User: The target is a DUF6869 domain-containing protein from Stenotrophomonas, and the stretch shown may be only one domain of it. The binder is an antibody Fv, with residues numbered straight along each chain.
Target sequence: MDVIDDLIQADGALAWRVIDGIRRINGSDRVLASLAAGPLEDFLVAHGEDCTSGIEALARHDVQLGRLLLGVWQGRLSEALWARIQSISLTGR
Starting VH and VL: VH: QVQLVQSGAEVKKPGASVKVSCKASGYNLLKYGVHWVRQAPGQRLEWMGWIIPFLDVPRYSQKFQDRVTITRDTSTTTAYMELSSLRSEDTAVYYCALALDDIGPFTMDIWGQGTMVTVSS VL: DIVMTQSPDSLAVSLGERATINCKSSQSLLFKYDGKHDLAWYQQKPGQPPNLLIYWASTRASGVPDRFSGSGSGTDFTLTISSLQAEDVAVYYCHQSYSYPFTFGGGTKVEIK

Computed backbone of the complex, before any changes:
Amino acid sequence: MDVIDDLIQADGALAWRVIDGIRRINGSDRVLASLAAGPLEDFLVAHGEDCTSGIEALARHDVQLGRLLLGVWQGRLSEALWARIQSISLTGR
Amino acid sequence: QVQLVQSGAEVKKPGASVKVSCKASGYNLLKYGVHWVRQAPGQRLEWMGWIIPFLDVPRYSQKFQDRVTITRDTSTTTAYMELSSLRSEDTAVYYCALALDDIGPFTMDIWGQGTMVTVSS
Amino acid sequence: DIVMTQSPDSLAVSLGERATINCKSSQSLLFKYDGKHDLAWYQQKPGQPPNLLIYWASTRASGVPDRFSGSGSGTDFTLTISSLQAEDVAVYYCHQSYSYPFTFGGGTKVEIK
Repeated sequence: MDVIDDLIQADGALAWRVIDGIRRINGSDRVLASLAAGPLEDFLVAHGEDCTSGIEALARHDVQLGRLLLGVWQGRLSEALWARIQSISLTGR
Repeated sequence: QVQLVQSGAEVKKPGASVKVSCKASGYNLLKYGVHWVRQAPGQRLEWMGWIIPFLDVPRYSQKFQDRVTITRDTSTTTAYMELSSLRSEDTAVYYCALALDDIGPFTMDIWGQGTMVTVSS
Repeated sequence: DIVMTQSPDSLAVSLGERATINCKSSQSLLFKYDGKHDLAWYQQKPGQPPNLLIYWASTRASGVPDRFSGSGSGTDFTLTISSLQAEDVAVYYCHQSYSYPFTFGGGTKVEIK
């Protein structure tokens, strides 16, 4: 997890690909919850303003990605970004 | 004002490749999806694919999947579409387009001027 | 692929009269999670790139005259030009962004009668 945090700061596109790759390999509720509470939240704090439109596009008909996003807590996310993520995560219901 | 300026017209032989550029001025492409749409003479518009620049994730129409590559260069605010194994039916005007603001990433609000690609022997 | 069928293929309307263009999709374009329809209308004049008129089926894009309106839901959509002007002579396309590949209708050519 420390390696992914360093990657989030250094190369956001690659960090996203790692997070997305992990959930595609193992989409269990335990793995999704760990991703959401850890590296995905950190990713959204660092890059959320720039990437929500792209994440929306990817999550549109991807139930598992929507389910992953449901597990994200507001934490350090701004009110506007948080509202956006909640809207996008509805596909995971 | 946001403008998308595309590279100039191209004449190609069958079997060649073409790479069309789309440079944004006055705007950061990093945040917005860049779509590529073509139009053969007298035909309807045809969506080819797009790229999500920040996430660096392209999505292609299955029709073009094997022949199209959409990329971007964030340092120059330029997107590219390369089409390989050209055929005469690929003769068309090729457009890039993007959405501004929160009208959603799927809307094509700003369009480039178009690039005519002619494929002939 | 979602097939977009426009009617009519061409339409001749007197200046100041109403023009009505229909678009039918092969499946619903309603994204139930946000309640919006992923349908847009584009205008294309000869020798020019397309120009966005309407998005989300009924929302007019910035700078588009209010004589243009979109309506419909599900699979059936309509673009209306309430009082045709000379500069409205163009081909009009509907477009779906509900699922890949995104697809356009065949176009409707609007002319002055």
Where on the target does this binder sit?

Model: On a helical surface. Small and greasy target residues (G12, W16, F43, C51, G54, A57, L58) lie beside charged or polar ones (D50, E56, R60, H61), with L90 and T91 at one edge. In CDR-H2, H:W50 packs on A57, H:I52 on G54 and L58, and H:F54 and H:L55 cover much of the greasy patch. H:P105 and H:F106 of CDR-H3 reach S53, A57 and R60, while the light chain works around R60, H61, L90 and T91. Both the structures and the binding outcomes discussed here are output from a structure prediction model, not laboratory measurements.

User: How would L:D38E change the binder's engagement with the target?

Model: L:D38 sits in CDR-L1 and forms a salt bridge with the target's R60. The substitution is predicted to leave engagement about unchanged, so the starting design remains the incumbent. L:E38 keeps the salt bridge, probably because glutamate carries the same negative charge on a slightly longer side chain.

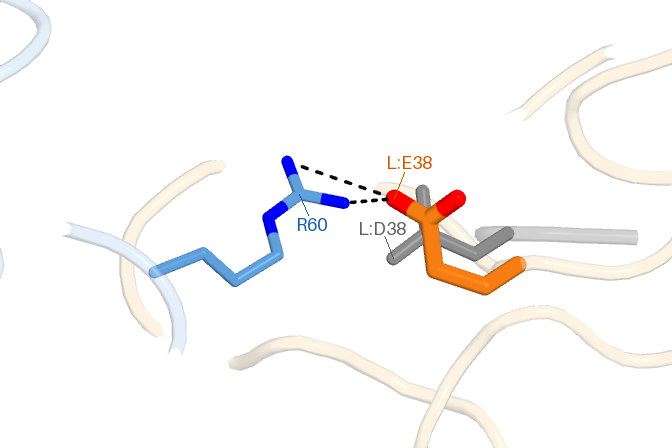
Close-up of L:D38E beside target R60, with the old side chain in gray, the new one in orange and the target in blue. In every panel, a dashed line is a polar contact in that particular model; the discussion ignores those that don't recur across predictions.

User: Next is a triple mutant: H:R59D, H:F106L and L:Y98L. Is it correct to say that it outperforms the incumbent?

Model: In the incumbent, H:R59 in CDR-H2 lies near the target's R24, a like charge. H:F106 packs on A57 and R60, and L:Y98 in CDR-L3 packs on H61 and hydrogen-bonds to it through its backbone. Incorrect, by the prediction: the mutant does far worse and is dropped. The model settles on no reliable placement, so there are no new contacts to read. Two aromatic rings become leucine here, which may cost contact with A57, R60 and H61, but the three substitutions can't be separated.

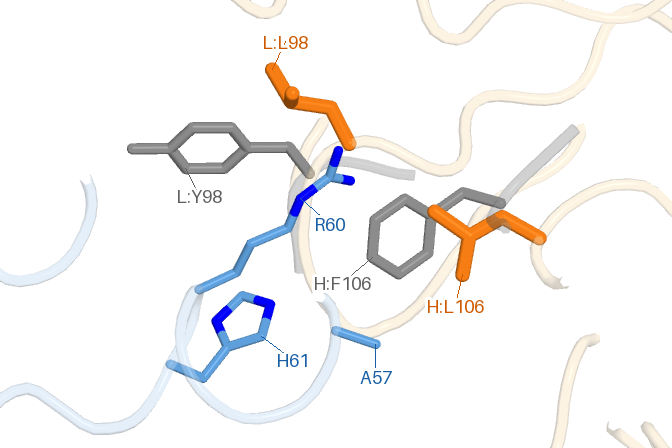
Close-up of H:F106L and L:Y98L, with target A57, R60 and H61.

User: Suppose I introduce H:F54K, L:D38W and L:Y98H into the incumbent. What happens to binding?

Model: H:F54 packs on G12, F43, H47, D50 and C51, L:D38 pairs with R60, and L:Y98 contacts H61. Predicted binding drops sharply, and the incumbent stays. Again the model gives no dependable pose. One plausible cause is that the mutant gives up a greasy ring over the patch and the negative charge facing R60 together; which loss matters more is unknown.

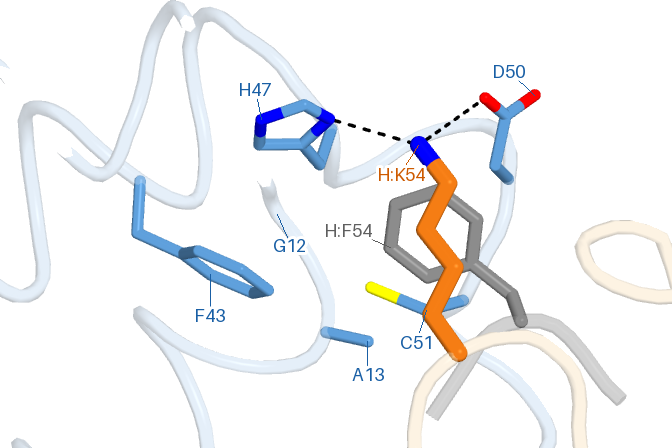
Close-up of H:F54K, with target G12, A13, F43, H47, D50 and C51.

User: How would H:L30I alone change engagement?

Model: H:L30 is in CDR-H1 and only grazes the target's D50. Predicted engagement is about the same, and the incumbent isn't replaced. H:I30 has no lasting contact with the target. Leucine and isoleucine are similar in size and greasiness, and there was little contact to lose.

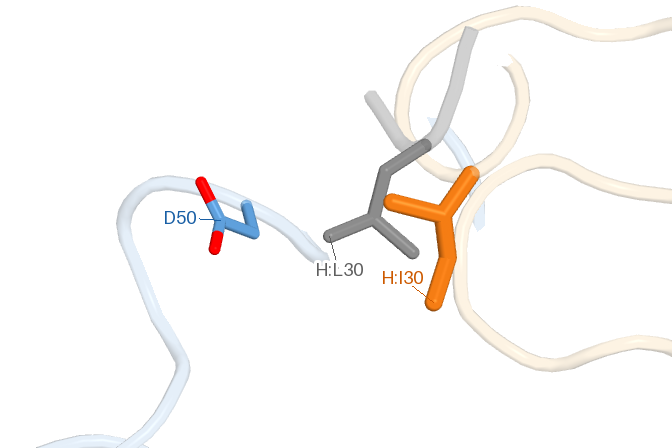
Close-up of H:L30I near target D50.

User: Now H:L30F, L:F31I, L:Y33T and L:Y98W together. Does this mutant outperform the incumbent?

Model: Three of these positions are light-chain aromatics: L:F31 packs on R60 and T91, L:Y33 on L90 and T91, and L:Y98 on H61. H:L30 still just brushes D50. No: the mutant is predicted to be far weaker, so it isn't carried forward. Its pose is too uncertain to assign contacts. Losing the rings at L:31 and L:33 could strip cover from the R60 and T91 edge, though the two other substitutions may share the blame.

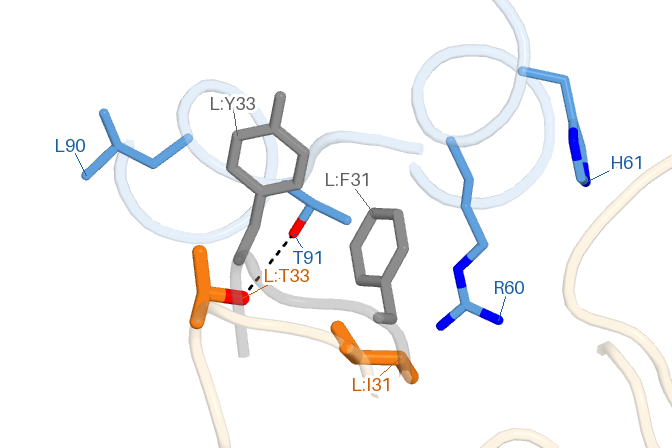
Close-up of L:Y33T and L:F31I, with target R60, H61, L90 and T91.

User: What happens to binding with H:L29I, H:P53F, H:D101E and L:F31Y?

Model: Of the four old residues, only L:F31 has steady target contacts, with R60 and T91. Predicted binding increases by a large margin, and this mutant becomes the incumbent. L:Y31 still packs on R60 but no longer on T91. H:E101, in CDR-H3, forms a salt bridge with the target's R84, as opposite charges can. H:I29 and H:F53 touch nothing steadily. Elsewhere, H:P105 now also packs on A57, and L:D34 is no longer close to the like-charged E56. The gain belongs to the set, since no single substitution was isolated.

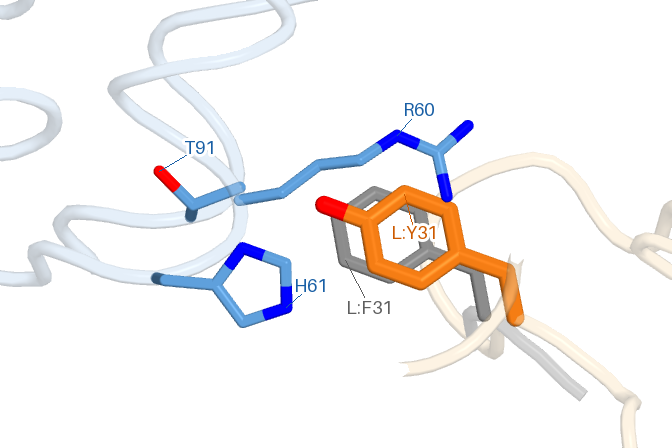
Close-up of L:F31Y, with target R60, H61 and T91.

User: On that new incumbent, how would H:K31V, H:W50F and L:Y33F change engagement?

Model: H:K31 packs on D50, H:W50 on A57, and L:Y33 on L90 and T91. The prediction is weaker engagement, so the incumbent holds. The whole binder also shifts to a different pose: H:F50 now packs on I25, H:V31 lightly touches V3, and L:F33 lands on W16, C51, G54, I55 and L58. All three replacements are greasy, and the loss of lysine's charge near D50 may contribute, but the shift prevents a residue-by-residue explanation.

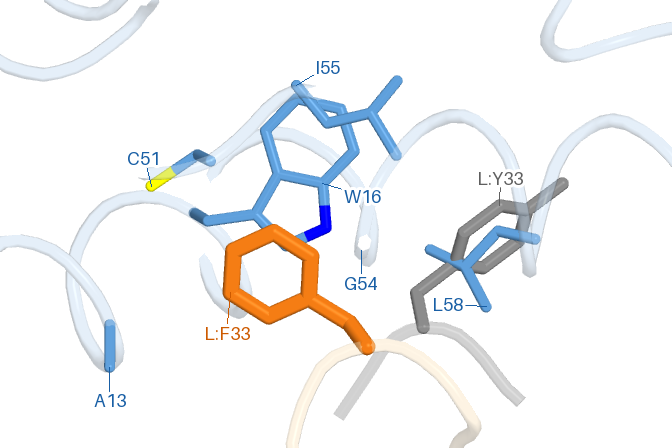
Close-up of L:Y33F, with the old binder laid onto the new pose and target A13, W16, C51, G54, I55 and L58.

User: Is it correct that H:G33V, on its own, outperforms the incumbent?

Model: H:G33 is in CDR-H1 and has no steady target contact. Correct, as predicted: the mutant binds better and becomes the incumbent. H:V33 lightly touches S53, G54 and A57, while H:P105 gains E56 and H:F54 loses C51. The likely reason is that valine adds a small greasy side chain beside small target residues, where glycine has none. As a lone substitution, it can take the credit.

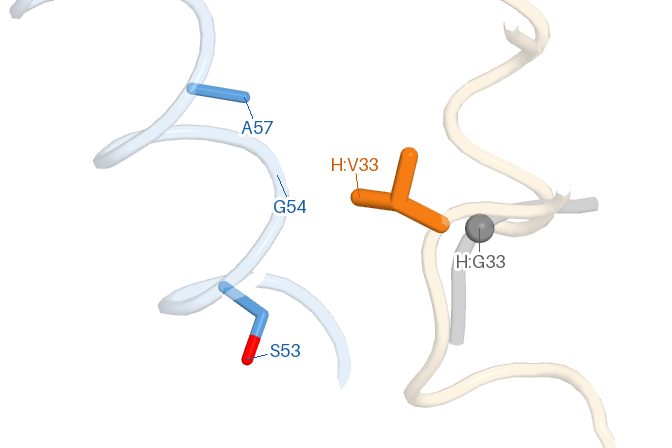
Close-up of H:G33V, with target S53, G54 and A57.

User: Say I introduce H:W50Y, H:P105W, L:Y33T and L:Y100E. What happens to binding?

Model: H:W50 packs on A57, H:P105 on S53, E56 and A57, L:Y33 on L90 and T91, and L:Y100 on H61. Predicted binding falls steeply, and the incumbent stays. Yet many contacts survive: H:W105 packs on the same three residues and L:E100 still packs on H61. H:Y50 merely skims A57, L58 and H61, and L:T33 loses L90. The smaller side chains at H:50 and L:33 may cover less surface, but the contacts don't fully explain so large a drop.

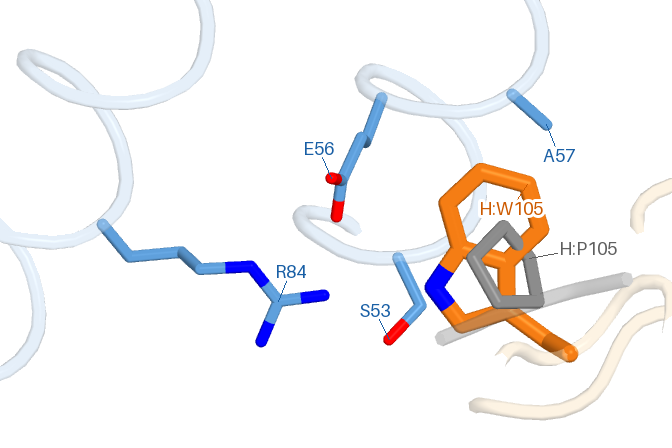
Close-up of H:P105W, with target S53, E56, A57 and R84.

User: How would H:I52L, H:A99S, H:P105Q and H:F106L change engagement?

Model: H:I52 packs on G54 and L58, H:P105 on S53, E56 and A57, and H:F106 on A57 and R60; H:A99 has no steady contact. Engagement is predicted to weaken, leaving the incumbent in place. H:L52 keeps both of its contacts, H:Q105 loses E56, and H:L106 has only faint contact with A57 and R60. Replacing the flat ring at H:106 probably thins the packing there, though the other substitutions could contribute.

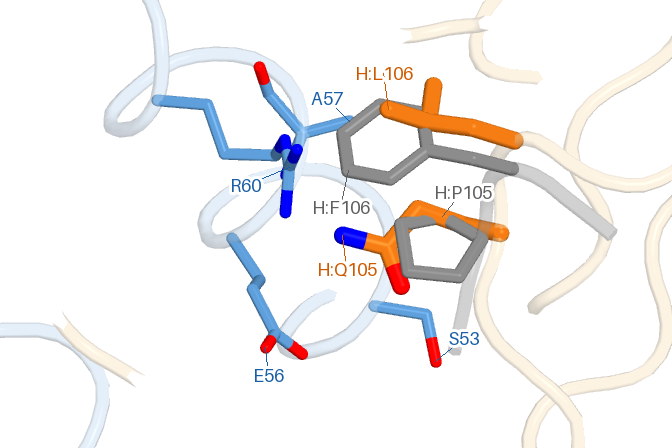
Close-up of H:P105Q and H:F106L, with target S53, E56, A57 and R60.

User: Does the mutant with H:W50D, H:V57E, H:R59W and H:P105S outperform the incumbent?

Model: H:W50 and H:P105 have the packing just described, H:V57 lightly touches W16 and L58, and H:R59 lightly touches L58. It doesn't: the prediction is far worse, and the incumbent is kept. H:D50, H:W59 and H:S105 all lack steady contact, while H:E57 packs on L58 but sits near the like-charged D20. Small polar or charged side chains probably can't replace the greasy cover over A57, although the four effects remain mixed.

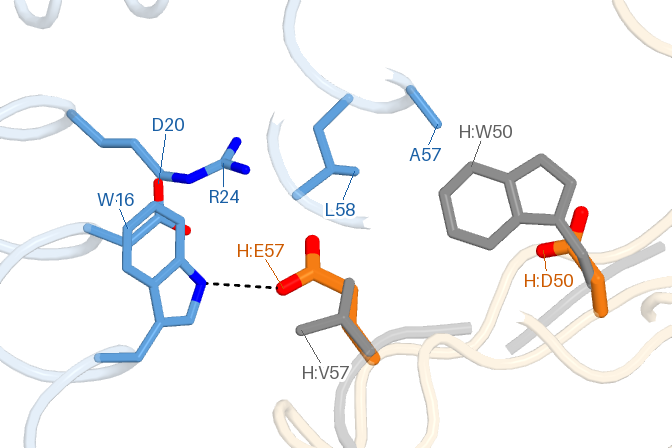
Close-up of H:V57E and H:W50D, with target W16, D20, R24, A57 and L58.

User: What happens to binding with L:H37N?

Model: L:H37 is in CDR-L1 and has no steady target contact. Predicted binding stays about where it was, so the incumbent doesn't change. L:N37 makes no steady contact either, which fits a position that faces away from the interface.

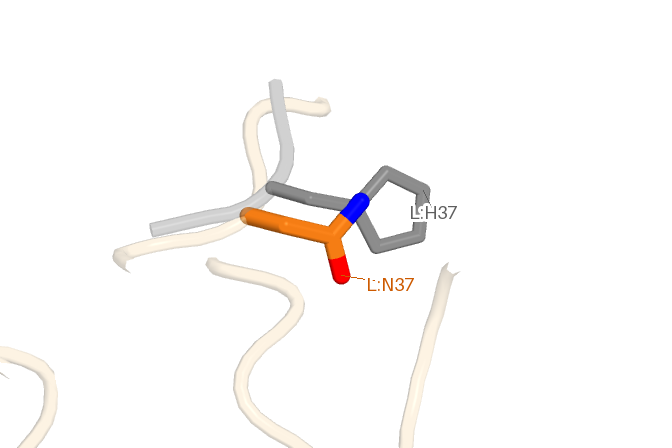
Close-up of L:H37N, with no target residue close enough to be drawn.

User: How would H:L30S, H:G104L, L:Y31D and L:Y100H change engagement?

Model: L:Y31 packs on R60 and L:Y100 on H61, while H:L30 and H:G104 graze D50 and E56. Engagement is predicted to weaken severely, and the mutant is set aside. This happens even though L:D31 forms salt bridges with R60 and R93. L:H100 loses H61, and H:P105 loses E56 and A57. The new charge pairs evidently don't make up for what the set loses, perhaps including the aromatic cover.

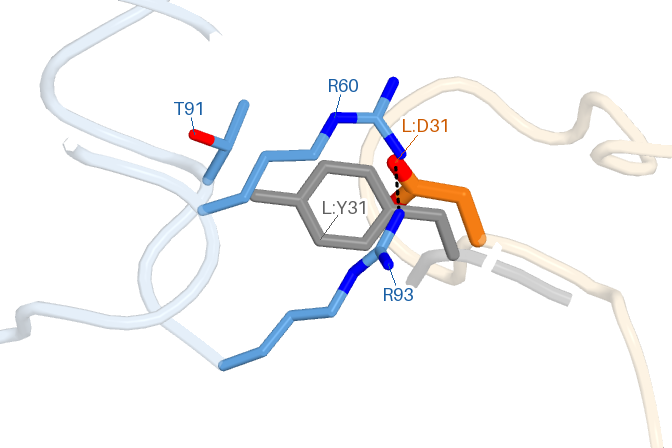
Close-up of L:Y31D, with target R60, T91 and R93.

User: Is it correct that H:F54K, H:V57T and H:F106Y together outperform the incumbent?

Model: H:F54 packs on G12, H47 and D50, H:F106 on A57 and R60, and H:V57 lightly touches W16 and L58. Incorrect: the mutant is predicted to be far worse, and the incumbent stands. H:K54 gains a salt bridge with D50 and a hydrogen bond to H47 but loses G12. H:Y106 hydrogen-bonds to R60 but loses A57, and H:T57 packs on L58. Polar gains may not repay lost greasy contact here, though the contacts alone don't settle it.

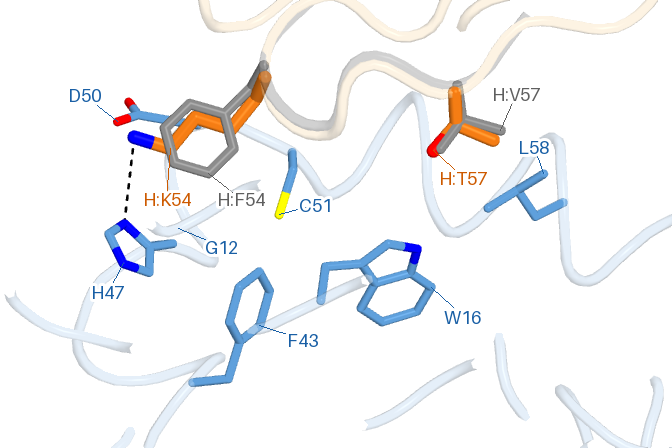
Close-up of H:F54K and H:V57T, with target G12, W16, F43, H47, D50, C51 and L58.

User: And if I introduce H:Y32D, H:L100T and L:Y98N?

Model: H:Y32 and H:L100 have no steady target contact, and in this incumbent L:Y98 only lightly touches R60 and H61. Predicted binding increases, and the mutant becomes the incumbent. L:N98 makes a backbone hydrogen bond to H61; H:D32 and H:T100 still touch nothing steadily. That bond may help, but the contacts explain little and the three share the credit.

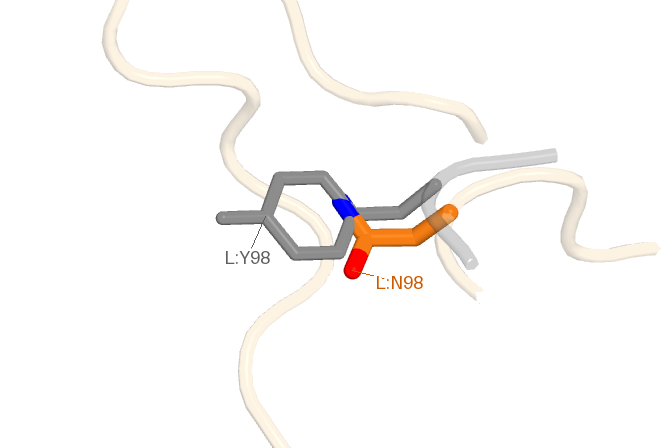
Close-up of L:Y98N, with no target residue close enough to be drawn.

User: Which design is the best overall?

Model: This last one, predicted to bind far better than the starting design. It combines H:L29I, H:P53F, H:D101E and L:F31Y with H:G33V, then H:Y32D, H:L100T and L:Y98N.
Final VH and VL: VH: QVQLVQSGAEVKKPGASVKVSCKASGYNILKDVVHWVRQAPGQRLEWMGWIIFFLDVPRYSQKFQDRVTITRDTSTTTAYMELSSLRSEDTAVYYCALATEDIGPFTMDIWGQGTMVTVSS VL: DIVMTQSPDSLAVSLGERATINCKSSQSLLYKYDGKHDLAWYQQKPGQPPNLLIYWASTRASGVPDRFSGSGSGTDFTLTISSLQAEDVAVYYCHQSNSYPFTFGGGTKVEIK

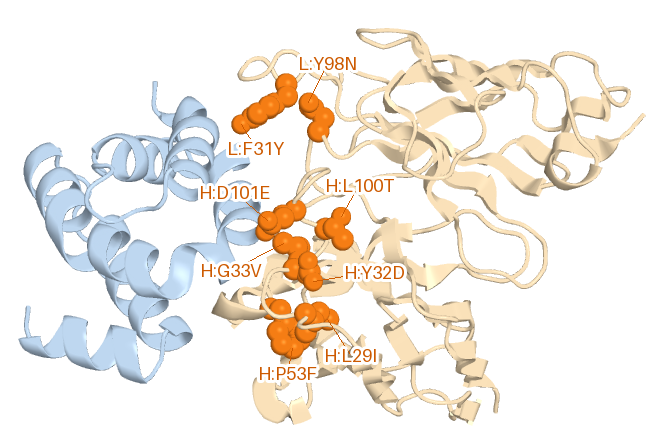
The whole final complex, with the target in pale blue, the binder in pale orange and the side chains that differ from the start as orange spheres.

User: What does this target want from a binder?

Model: The predictions favor a greasy, largely aromatic surface over the helices, with a few well-placed polar contacts around it. In CDR-H2, keep tryptophan at H:50 over A57 and phenylalanine at H:54 over G12, H47 and D50. Every mutant that changes either one is predicted to do worse, including two with lysine at H:54, but always alongside other substitutions. H:I52 and H:L55 complete that packing; leucine at H:52 keeps the same contacts.

In CDR-H3, proline at H:105 and phenylalanine at H:106 look like the safest choices against S53, E56, A57 and R60, with the same caveat. In CDR-H1, valine at H:33 has the clearest support because it was tested alone.

On the light chain, a negative charge at L:38 suits R60, and aspartate and glutamate appear equivalent. Aromatic residues are favored at L:31, L:33 and L:100, near R60, L90, T91 and H61. L:98 can be asparagine, with its backbone bonded to H61.

Avoid trading greasy cover for charge, even when a new salt bridge appears, and be wary of changing several contact residues at once. Positions without steady contact, such as L:37, appear more tolerant.